User: The target is a DNA methyltransferase, or possibly one domain of it, and the binder is an 88-residue minibinder.

Target sequence: MNDIRTDFTKNVIALIQSVPRGKVATYGLIARLAGNPRASRQVGWLLHSSTDKYDLPWQRIIKSDGRLSFPSYSSHFMRQKNKLEEEGVSIINGRVDLKIFLWGNDDDL

Starting binder: MTDEEFDEVMNFTAELMDKFYEEMIKNLTPGQGEIFETIVNLMVYGTQYVQALAEAGKLTIKELKEIAKEVVKLLKKTFQILLELDNQ

This is the structural model for those sequences.
């Protein structure tokens, strides 16, 4: 049976896998690096559907303004927060400081 | 087409896909991860299909939105078929 994943989908999965421990990426950054800067919503769908199969570091993917991916009242928020803090990523008022922790964007430091 | 017109088409498409996505996850059970992955891959493909047509510059915004609606309609039917097959 042939792989039905697009090249974009394969790139997204590989890029998410590549985000190092102690760093984060935004959905928009992953979309841009995967070749389609307008596809950040697709990155979100792929992350949700593919994390278990590919053992993706889902905690490292956050919103463009540094907010975590889930509402602060949710259990998924606390799981993301705890995993990131274990990696040394500081979360203050539900936000990660992208100047410090964003993967692959050294010019913003 | 202009960047604004392109964004209008793609935002419309994404909104349709999100509505379908939210309804789909309500109808999935924990053991149906393969159906989930399959449909999401097709959602990505369908979204990129609309994007490619928009980039080709030969269709109107109205025509592209109609294509987006037909893509989502096909995804809904595909999801129904896969759910039915899983019951066999």
């Amino acid at each position: 049976m042939n792989d039905i994943r697009t090249d974009f989908t394969k790139n997204v999965i590989a890029l998410i896998q590549s985000v190092p421990r102690g760093k984060v990426a935004t959905y928009g950054l992953i979309a841009r690096l995967a070749g389609n800067p307008r596809a950040s919503r697709q990155v979100g769908w792929l992350l949700h559907s593919s994390t278990d199969k590919y053992d993706l570091p889902w905690q490292r993917i956050i919103k463009s303004d540094g907010r975590l991916s889930f509402p602060s009242y949710s259990s998924h928020f606390m799981r993301q927060k705890n995993k990131l803090e274990e990696e040394g990523v500081s979360i203050i008022n539900g936000r990660v400081d992208l100047k410090i922790f964003l993967w692959g964007n050294d010019d913003d430091l | 087409m202009t960047d604004e017109e392109f964004d209008e088409v793609m935002n419309f498409t994404a909104e349709l896909m999100d509505k379908f996505y939210e309804e789909m996850i309500k109808n999935l059970t924990p053991g149906q991860g393969e159906i989930f992955e399959t449909i999401v891959n097709l959602m990505v493909y369908g979204t990129q299909y609309v994007q490619a047509l928009a980039e080709a510059g030969k269709l109107t915004i109205k025509e592209l939105k109609e294509i987006a609606k037909e893509v989502v309609k096909l995804l809904k039917k595909t999801f129904q078929i896969l759910l039915e097959l899983d019951n066999q």

What does the site look like?

Expert: It centers on a helical stretch of the target bearing R41, Q42, W45, L46, H48 and S49, joined by N36, R38, K53, Y54 and the segment from I4 to T9. The binder's first helix pairs D7 and D18 with target R38 and R41, while its second sets V40, M43 and V44 against the patch around target W45 and L46.

All the complexes here are computed models, so the binding outcomes are predictions rather than measurements. Each candidate is compared with the template, the best design so far.

User: What does the replacement M43→W do?

Expert: The candidate is predicted to bind far more weakly. Binder M43, on the second helix, rests against target W45, and with tryptophan there the binder has no reliable placement. The rigid double ring may not fit where a flexible methionine does.

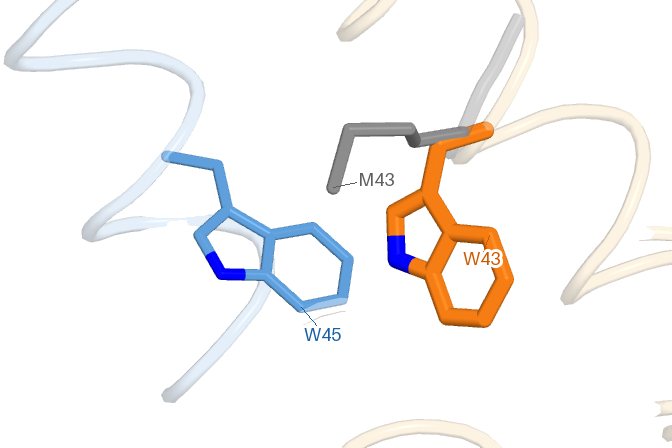
M43→W is overlaid on the template's pose beside target W45, with the old side chain gray, the new one orange and target residues blue. Dashes in these pictures mark polar contacts in a single prediction; the description keeps to bonds found in a majority of the models.

User: And F36→H?

Expert: Predicted binding is about the same. Histidine at this second-helix position lies against target H48 and S49 as phenylalanine does, although binder Y21 loses contact with target W45. The template keeps F36.

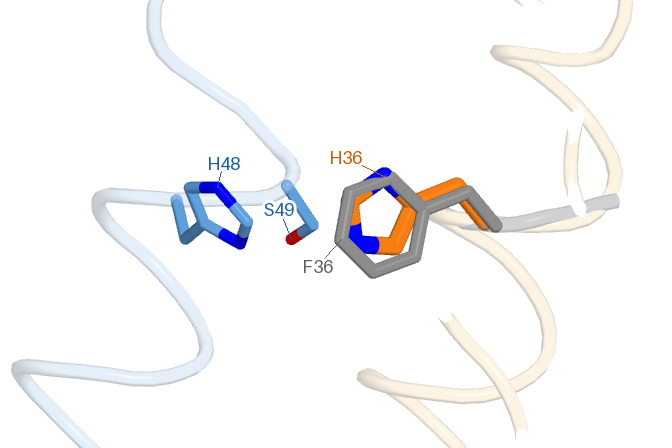
F36→H is shown with target H48 and S49.

User: What about M43→E?

Expert: Predicted binding is far weaker, and no dependable complex emerges. Glutamate puts a charge where methionine offers target W45 a nonpolar surface, and burying that charge is probably costly.

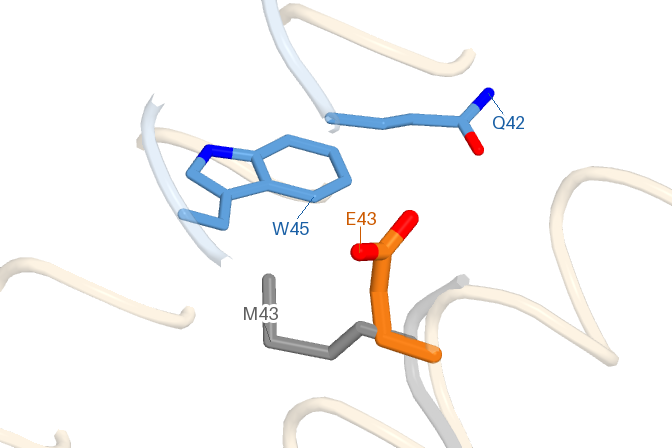
M43→E is laid onto the template's pose near target Q42 and W45.

User: How does V40→L/N41→W fare?

Expert: It is predicted to bind much more weakly. On the template's second helix, V40 nestles against target W45, L46 and S49, and N41 meets target I4 and R5. The candidate cannot be placed with confidence. Both side chains grow, so crowding is plausible, but either could be responsible.

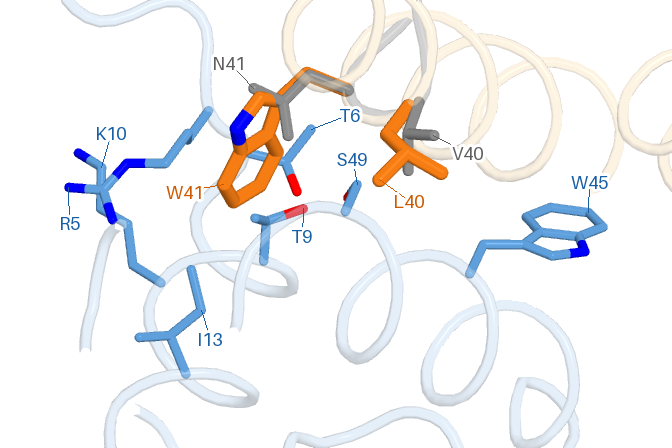
V40→L/N41→W is overlaid on the template's pose, with target residues including R5, T6, W45 and S49.

User: What happens with F36→Y?

Expert: Predicted binding hardly changes. Tyrosine keeps the contacts with target H48 and S49 and adds a hydrogen bond to the H48 backbone. Perhaps offsetting this, binder Y21 loses its own hydrogen bond to that histidine, and binder D18 stops packing against target R41. The template stays as it is.

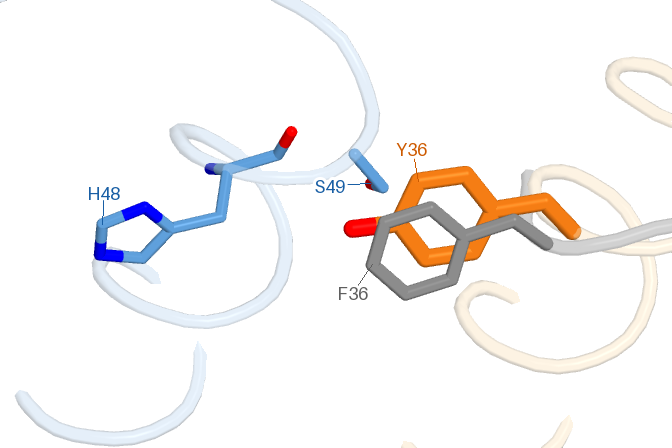
F36→Y appears beside target H48 and S49.

User: And Y45→Q?

Expert: This candidate is predicted to bind more tightly. Binder Y45, on the second helix, leans on target T6. Glutamine preserves that contact and adds a hydrogen bond to the backbone of target I4. Loops often leave backbone groups available, which may explain why an amide suits this spot. Q45 enters the template.

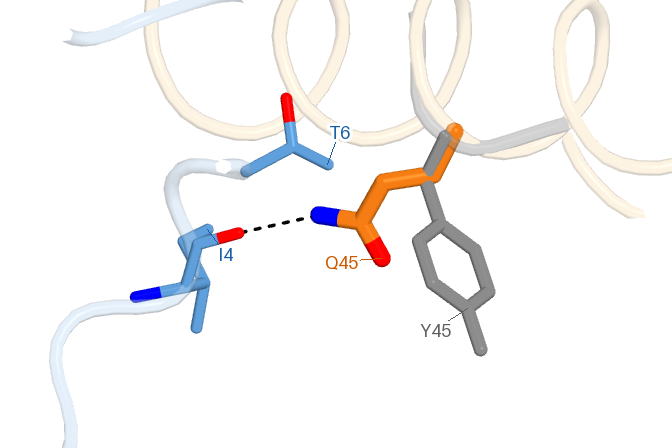
Y45→Q is shown with target I4 and T6.

User: What does E15→H/V44→F do?

Expert: Predicted binding is far weaker, with no trustworthy bound arrangement. Binder E15, on the first helix, only grazes target R41, whereas binder V44 sits among target F8, Q42 and L46. An oversized ring in that space is the likelier cause, though the pair does not isolate it.

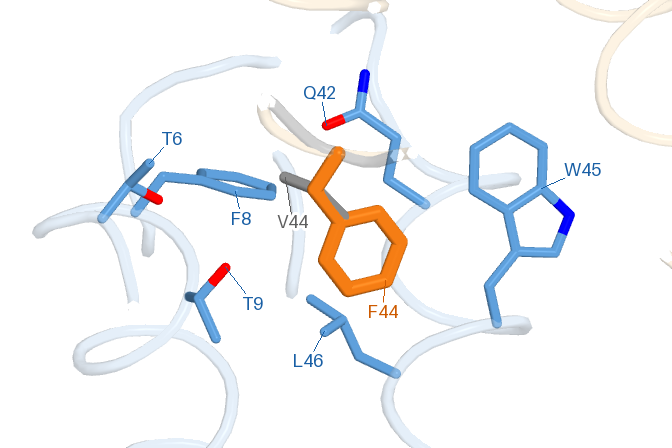
V44→F is laid onto the template's pose among target residues including F8, Q42 and L46.

User: How about Q48→F?

Expert: It is predicted to bind far more weakly. Binder Q48, on the second helix, touches target F8, but phenylalanine finds no lasting partner. The binder shifts, separating its V44 from target F8 and its T47 from target Q42. An aromatic neighbor does not guarantee that a new ring will stack.

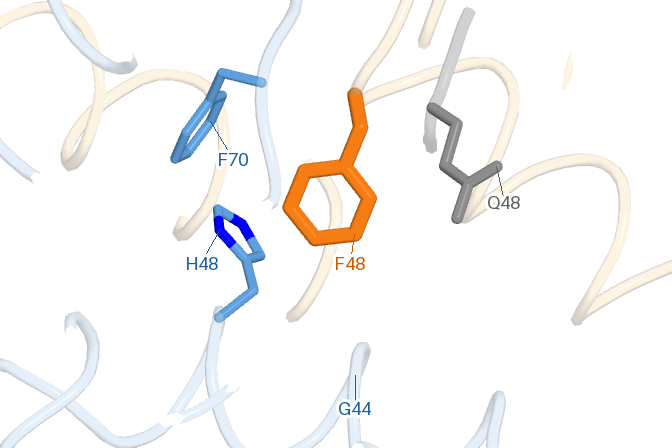
Q48→F is shown with the template laid onto the candidate's pose, near target G44, H48 and F70.

User: And D7→F?

Expert: Predicted binding is much weaker, and the binder's position becomes uncertain. Binder D7 forms a salt bridge with target R38, which an uncharged ring cannot do. Both the missing charge and the added bulk may matter.

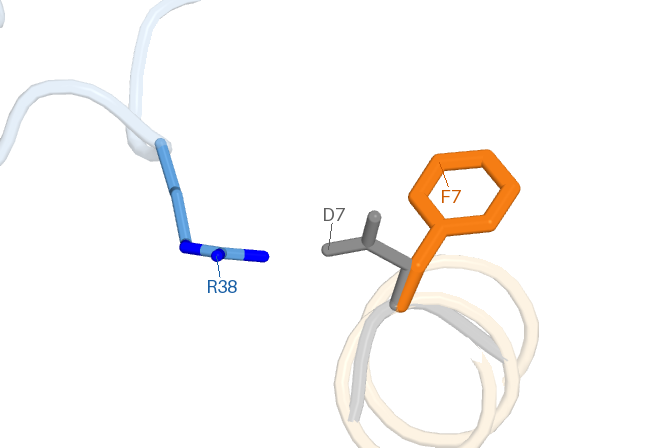
D7→F is overlaid on the template's pose beside target R38.

User: What comes of D7→H/D18→E?

Expert: The pair is predicted to bind far more weakly and yields no reliable complex. Histidine removes the acid facing target R38. Glutamate keeps the charge of binder D18, but its extra length could upset the salt bridge to target R41 and the hydrogen bond to target W45. Their separate effects are unknown.

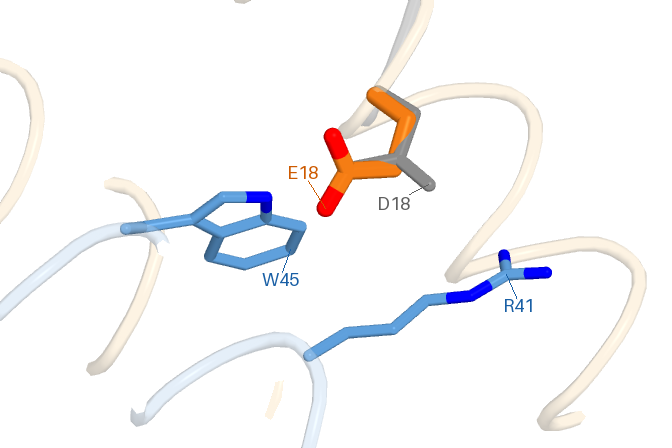
D18→E is laid onto the template's pose with target R41 and W45.

User: What about A14→W/V44→I?

Expert: Predicted binding is weaker. On the first helix, tryptophan keeps alanine's contact with target R41 and also reaches R38. Isoleucine still meets target Q42 and L46 but loses F8, while binder T47 and Q48 lose their packing on target Q42 and F8. The second helix's losses seem to outweigh the gain, whichever replacement causes them.

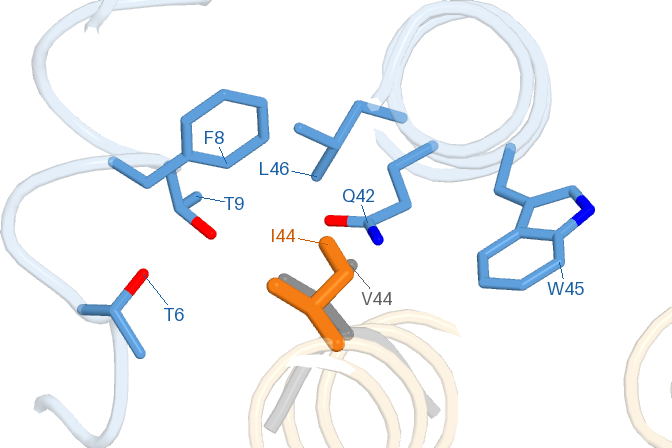
V44→I appears among target residues including F8, Q42 and L46.

User: And Y21→F/F36→E?

Expert: This candidate is predicted to bind far more tightly. On the first helix, F21 keeps tyrosine's contact with target W45 and packs against target H48 instead of hydrogen bonding to it. Binder E36 now supplies a hydrogen bond to that histidine and still touches target S49. Binder I25 also reaches the histidine, though binder Q48 loses target F8.

The two positions effectively trade polar and nonpolar roles, which may suit the histidine better. Neither earns the credit alone, and both join the template.

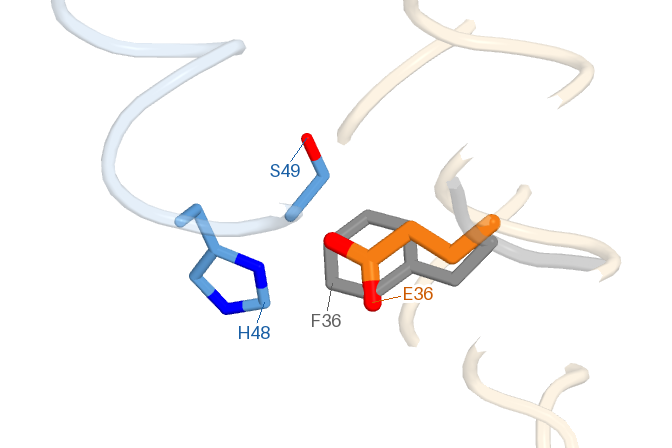
F36→E is shown with target H48 and S49.

User: How does A14→T/E36→L compare?

Expert: Predicted binding is roughly level. Threonine touches target R41 as alanine does, and leucine keeps target S49 but gives up the hydrogen bond to H48. That bond may be dispensable, or its loss compensated. Neither replacement is kept.

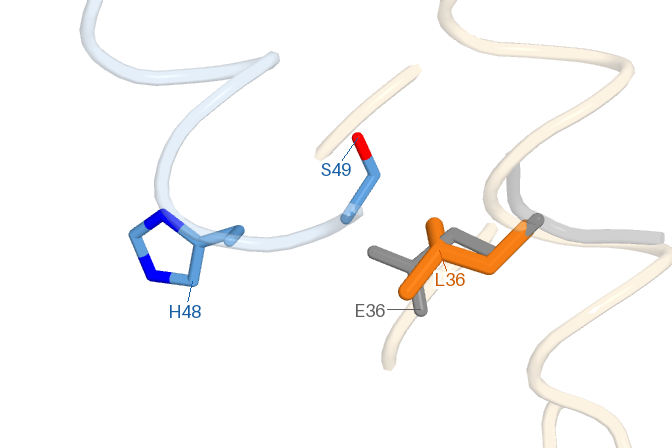
E36→L appears beside target H48 and S49.

User: What does M43→I do?

Expert: It is predicted to bind more weakly. Isoleucine still meets target W45, but binder D18 loses its salt bridge to target R41, which gains a hydrogen bond to the backbone of binder A14. The branched side chain may fit less well than methionine and disturb its neighbors.

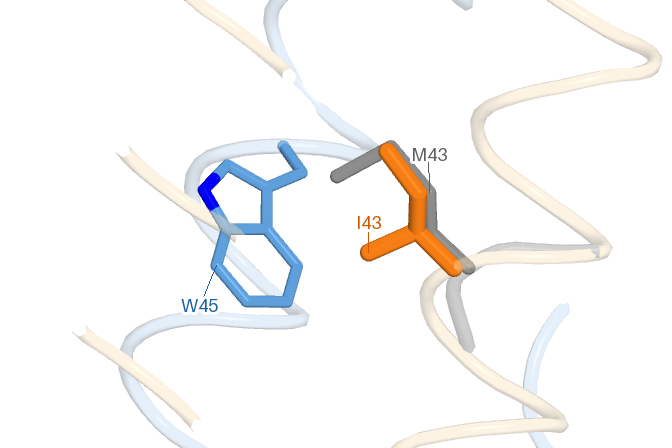
M43→I is shown with target W45.

User: And V44→K?

Expert: Predicted binding is far weaker, without a convincing docked position. Lysine is long and charged, probably a poor match for the largely nonpolar space that valine fills between target F8, Q42 and L46.

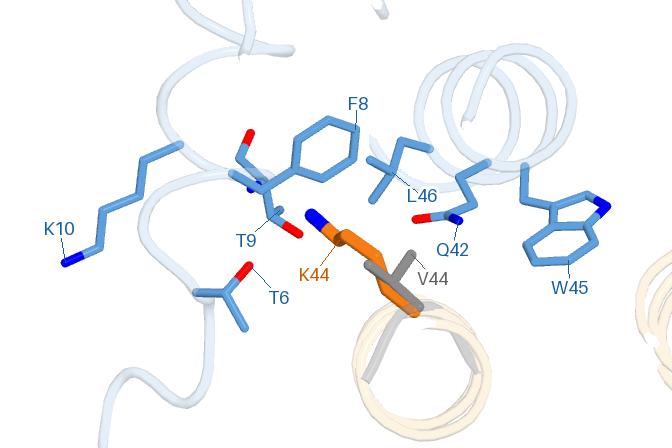
V44→K is overlaid on the template's pose among target residues including F8, Q42 and L46.

User: What about E36→Q?

Expert: The candidate is predicted to bind more weakly. Like glutamate, glutamine hydrogen bonds to target H48 and touches S49, so the contacts do not explain the drop. Charge alone is a doubtful reason, since the candidate with neutral leucine here holds level.

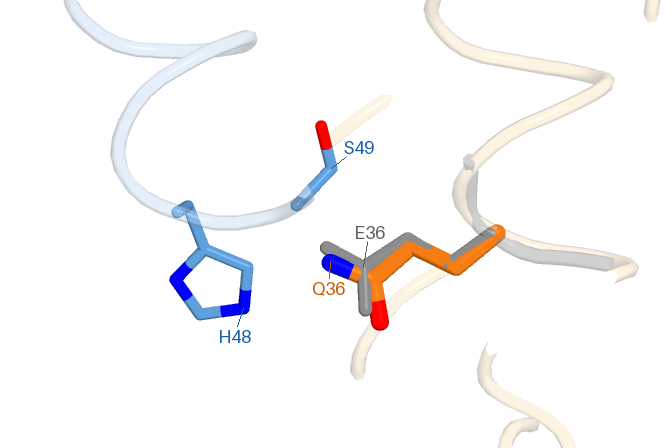
E36→Q is drawn with target H48 and S49.

User: How does F6→I fare?

Expert: Predicted binding is stronger. Isoleucine, early in the first helix, lies against target R38 as phenylalanine does. That arginine also gains salt bridges with binder D3 and E55 and a contact with binder Q51, perhaps because the smaller side chain lets it settle among them. The template takes on I6.

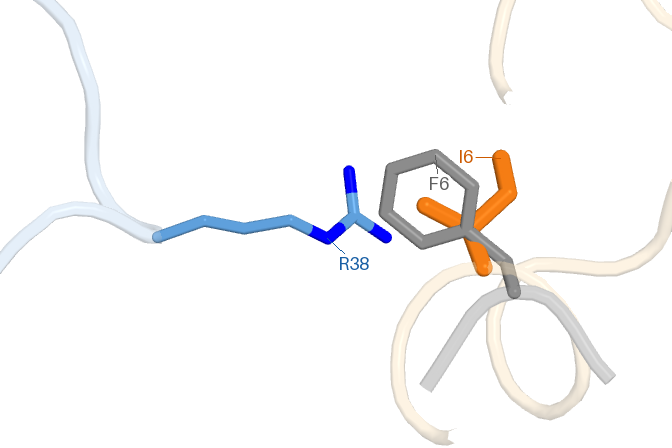
F6→I appears beside target R38.

User: And D7→E?

Expert: Predicted binding is essentially unchanged. Glutamate only brushes target R38, so aspartate's salt bridge is lost, as is the one from binder E55. Binder D3 still pairs with the arginine, which may cushion the loss. The template keeps D7.

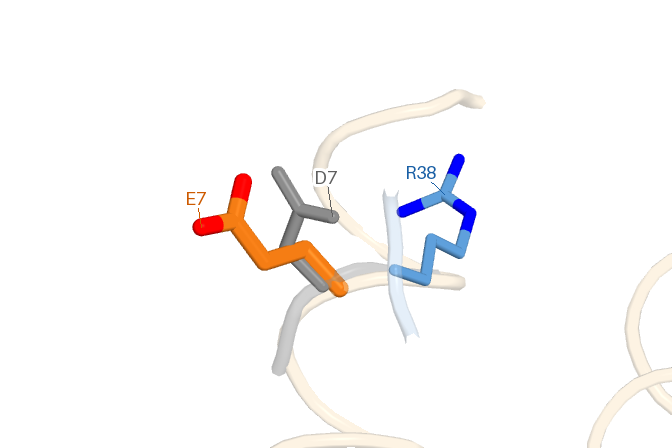
D7→E is shown with target R38.

User: What happens with E15→W?

Expert: It is predicted to bind about as tightly as the template. Both side chains scarcely reach target R41, so the position probably contributes little. E15 stays.

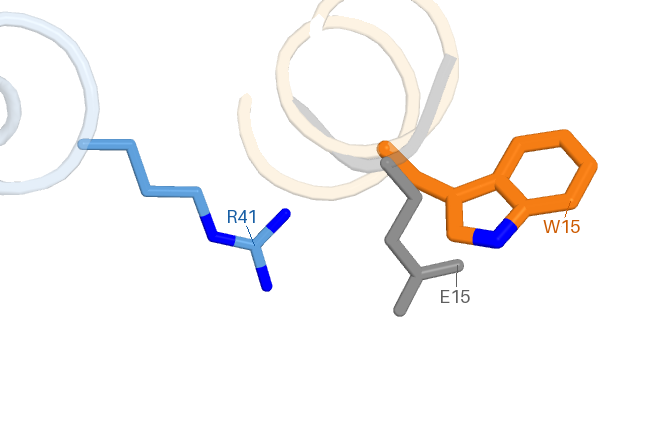
E15→W is drawn with target R41.

User: Which design is best overall, and what does this target want from a binder?

Expert: The best carries F6→I/Y21→F/F36→E/Y45→Q. It is predicted to bind far more tightly than the start, with a confidently modeled interface.

Its sequence is: MTDEEIDEVMNFTAELMDKFFEEMIKNLTPGQGEIEETIVNLMVQGTQYVQALAEAGKLTIKELKEIAKEVVKLLKKTFQILLELDNQ

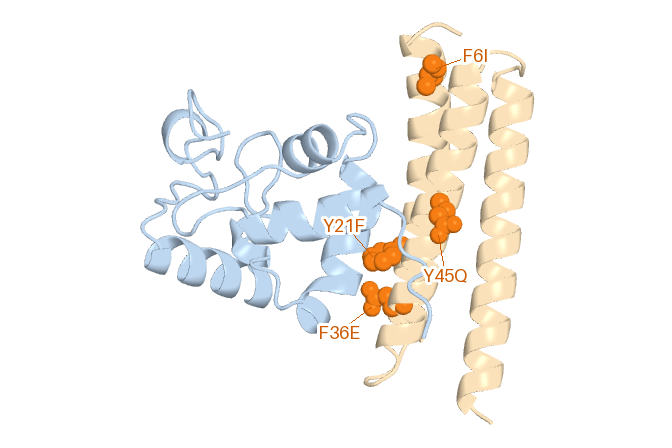
The whole final complex shows the target in pale blue and the binder in pale orange, with side chains that differ from the start as orange spheres.

The predictions favor a closely fitted nonpolar core, with binder M17, F21, V40 and a flexible M43 around target W45, and a small V44 between target F8, Q42 and L46. At target H48, they favor binder F21 for packing together with E36 for hydrogen bonding, though position 36 tolerates several kinds of side chain.

Around that core, they favor polar partners: binder D18 for target R41 and W45, binder Q45 for the backbone of target I4, and binder Q48 near target Q42. Target R38 is best served by binder I6 with the acids D3, D7 and E55 nearby. Binder E37 also pairs with target K53, although no candidate tests it.

They disfavor bulk, branching or negative charge at binder position 43, lysine at 44, and phenylalanine at 7 or 48. Enlarging binder residues 18, 40, 41 or 44 also looks risky, though that evidence comes mostly from paired replacements.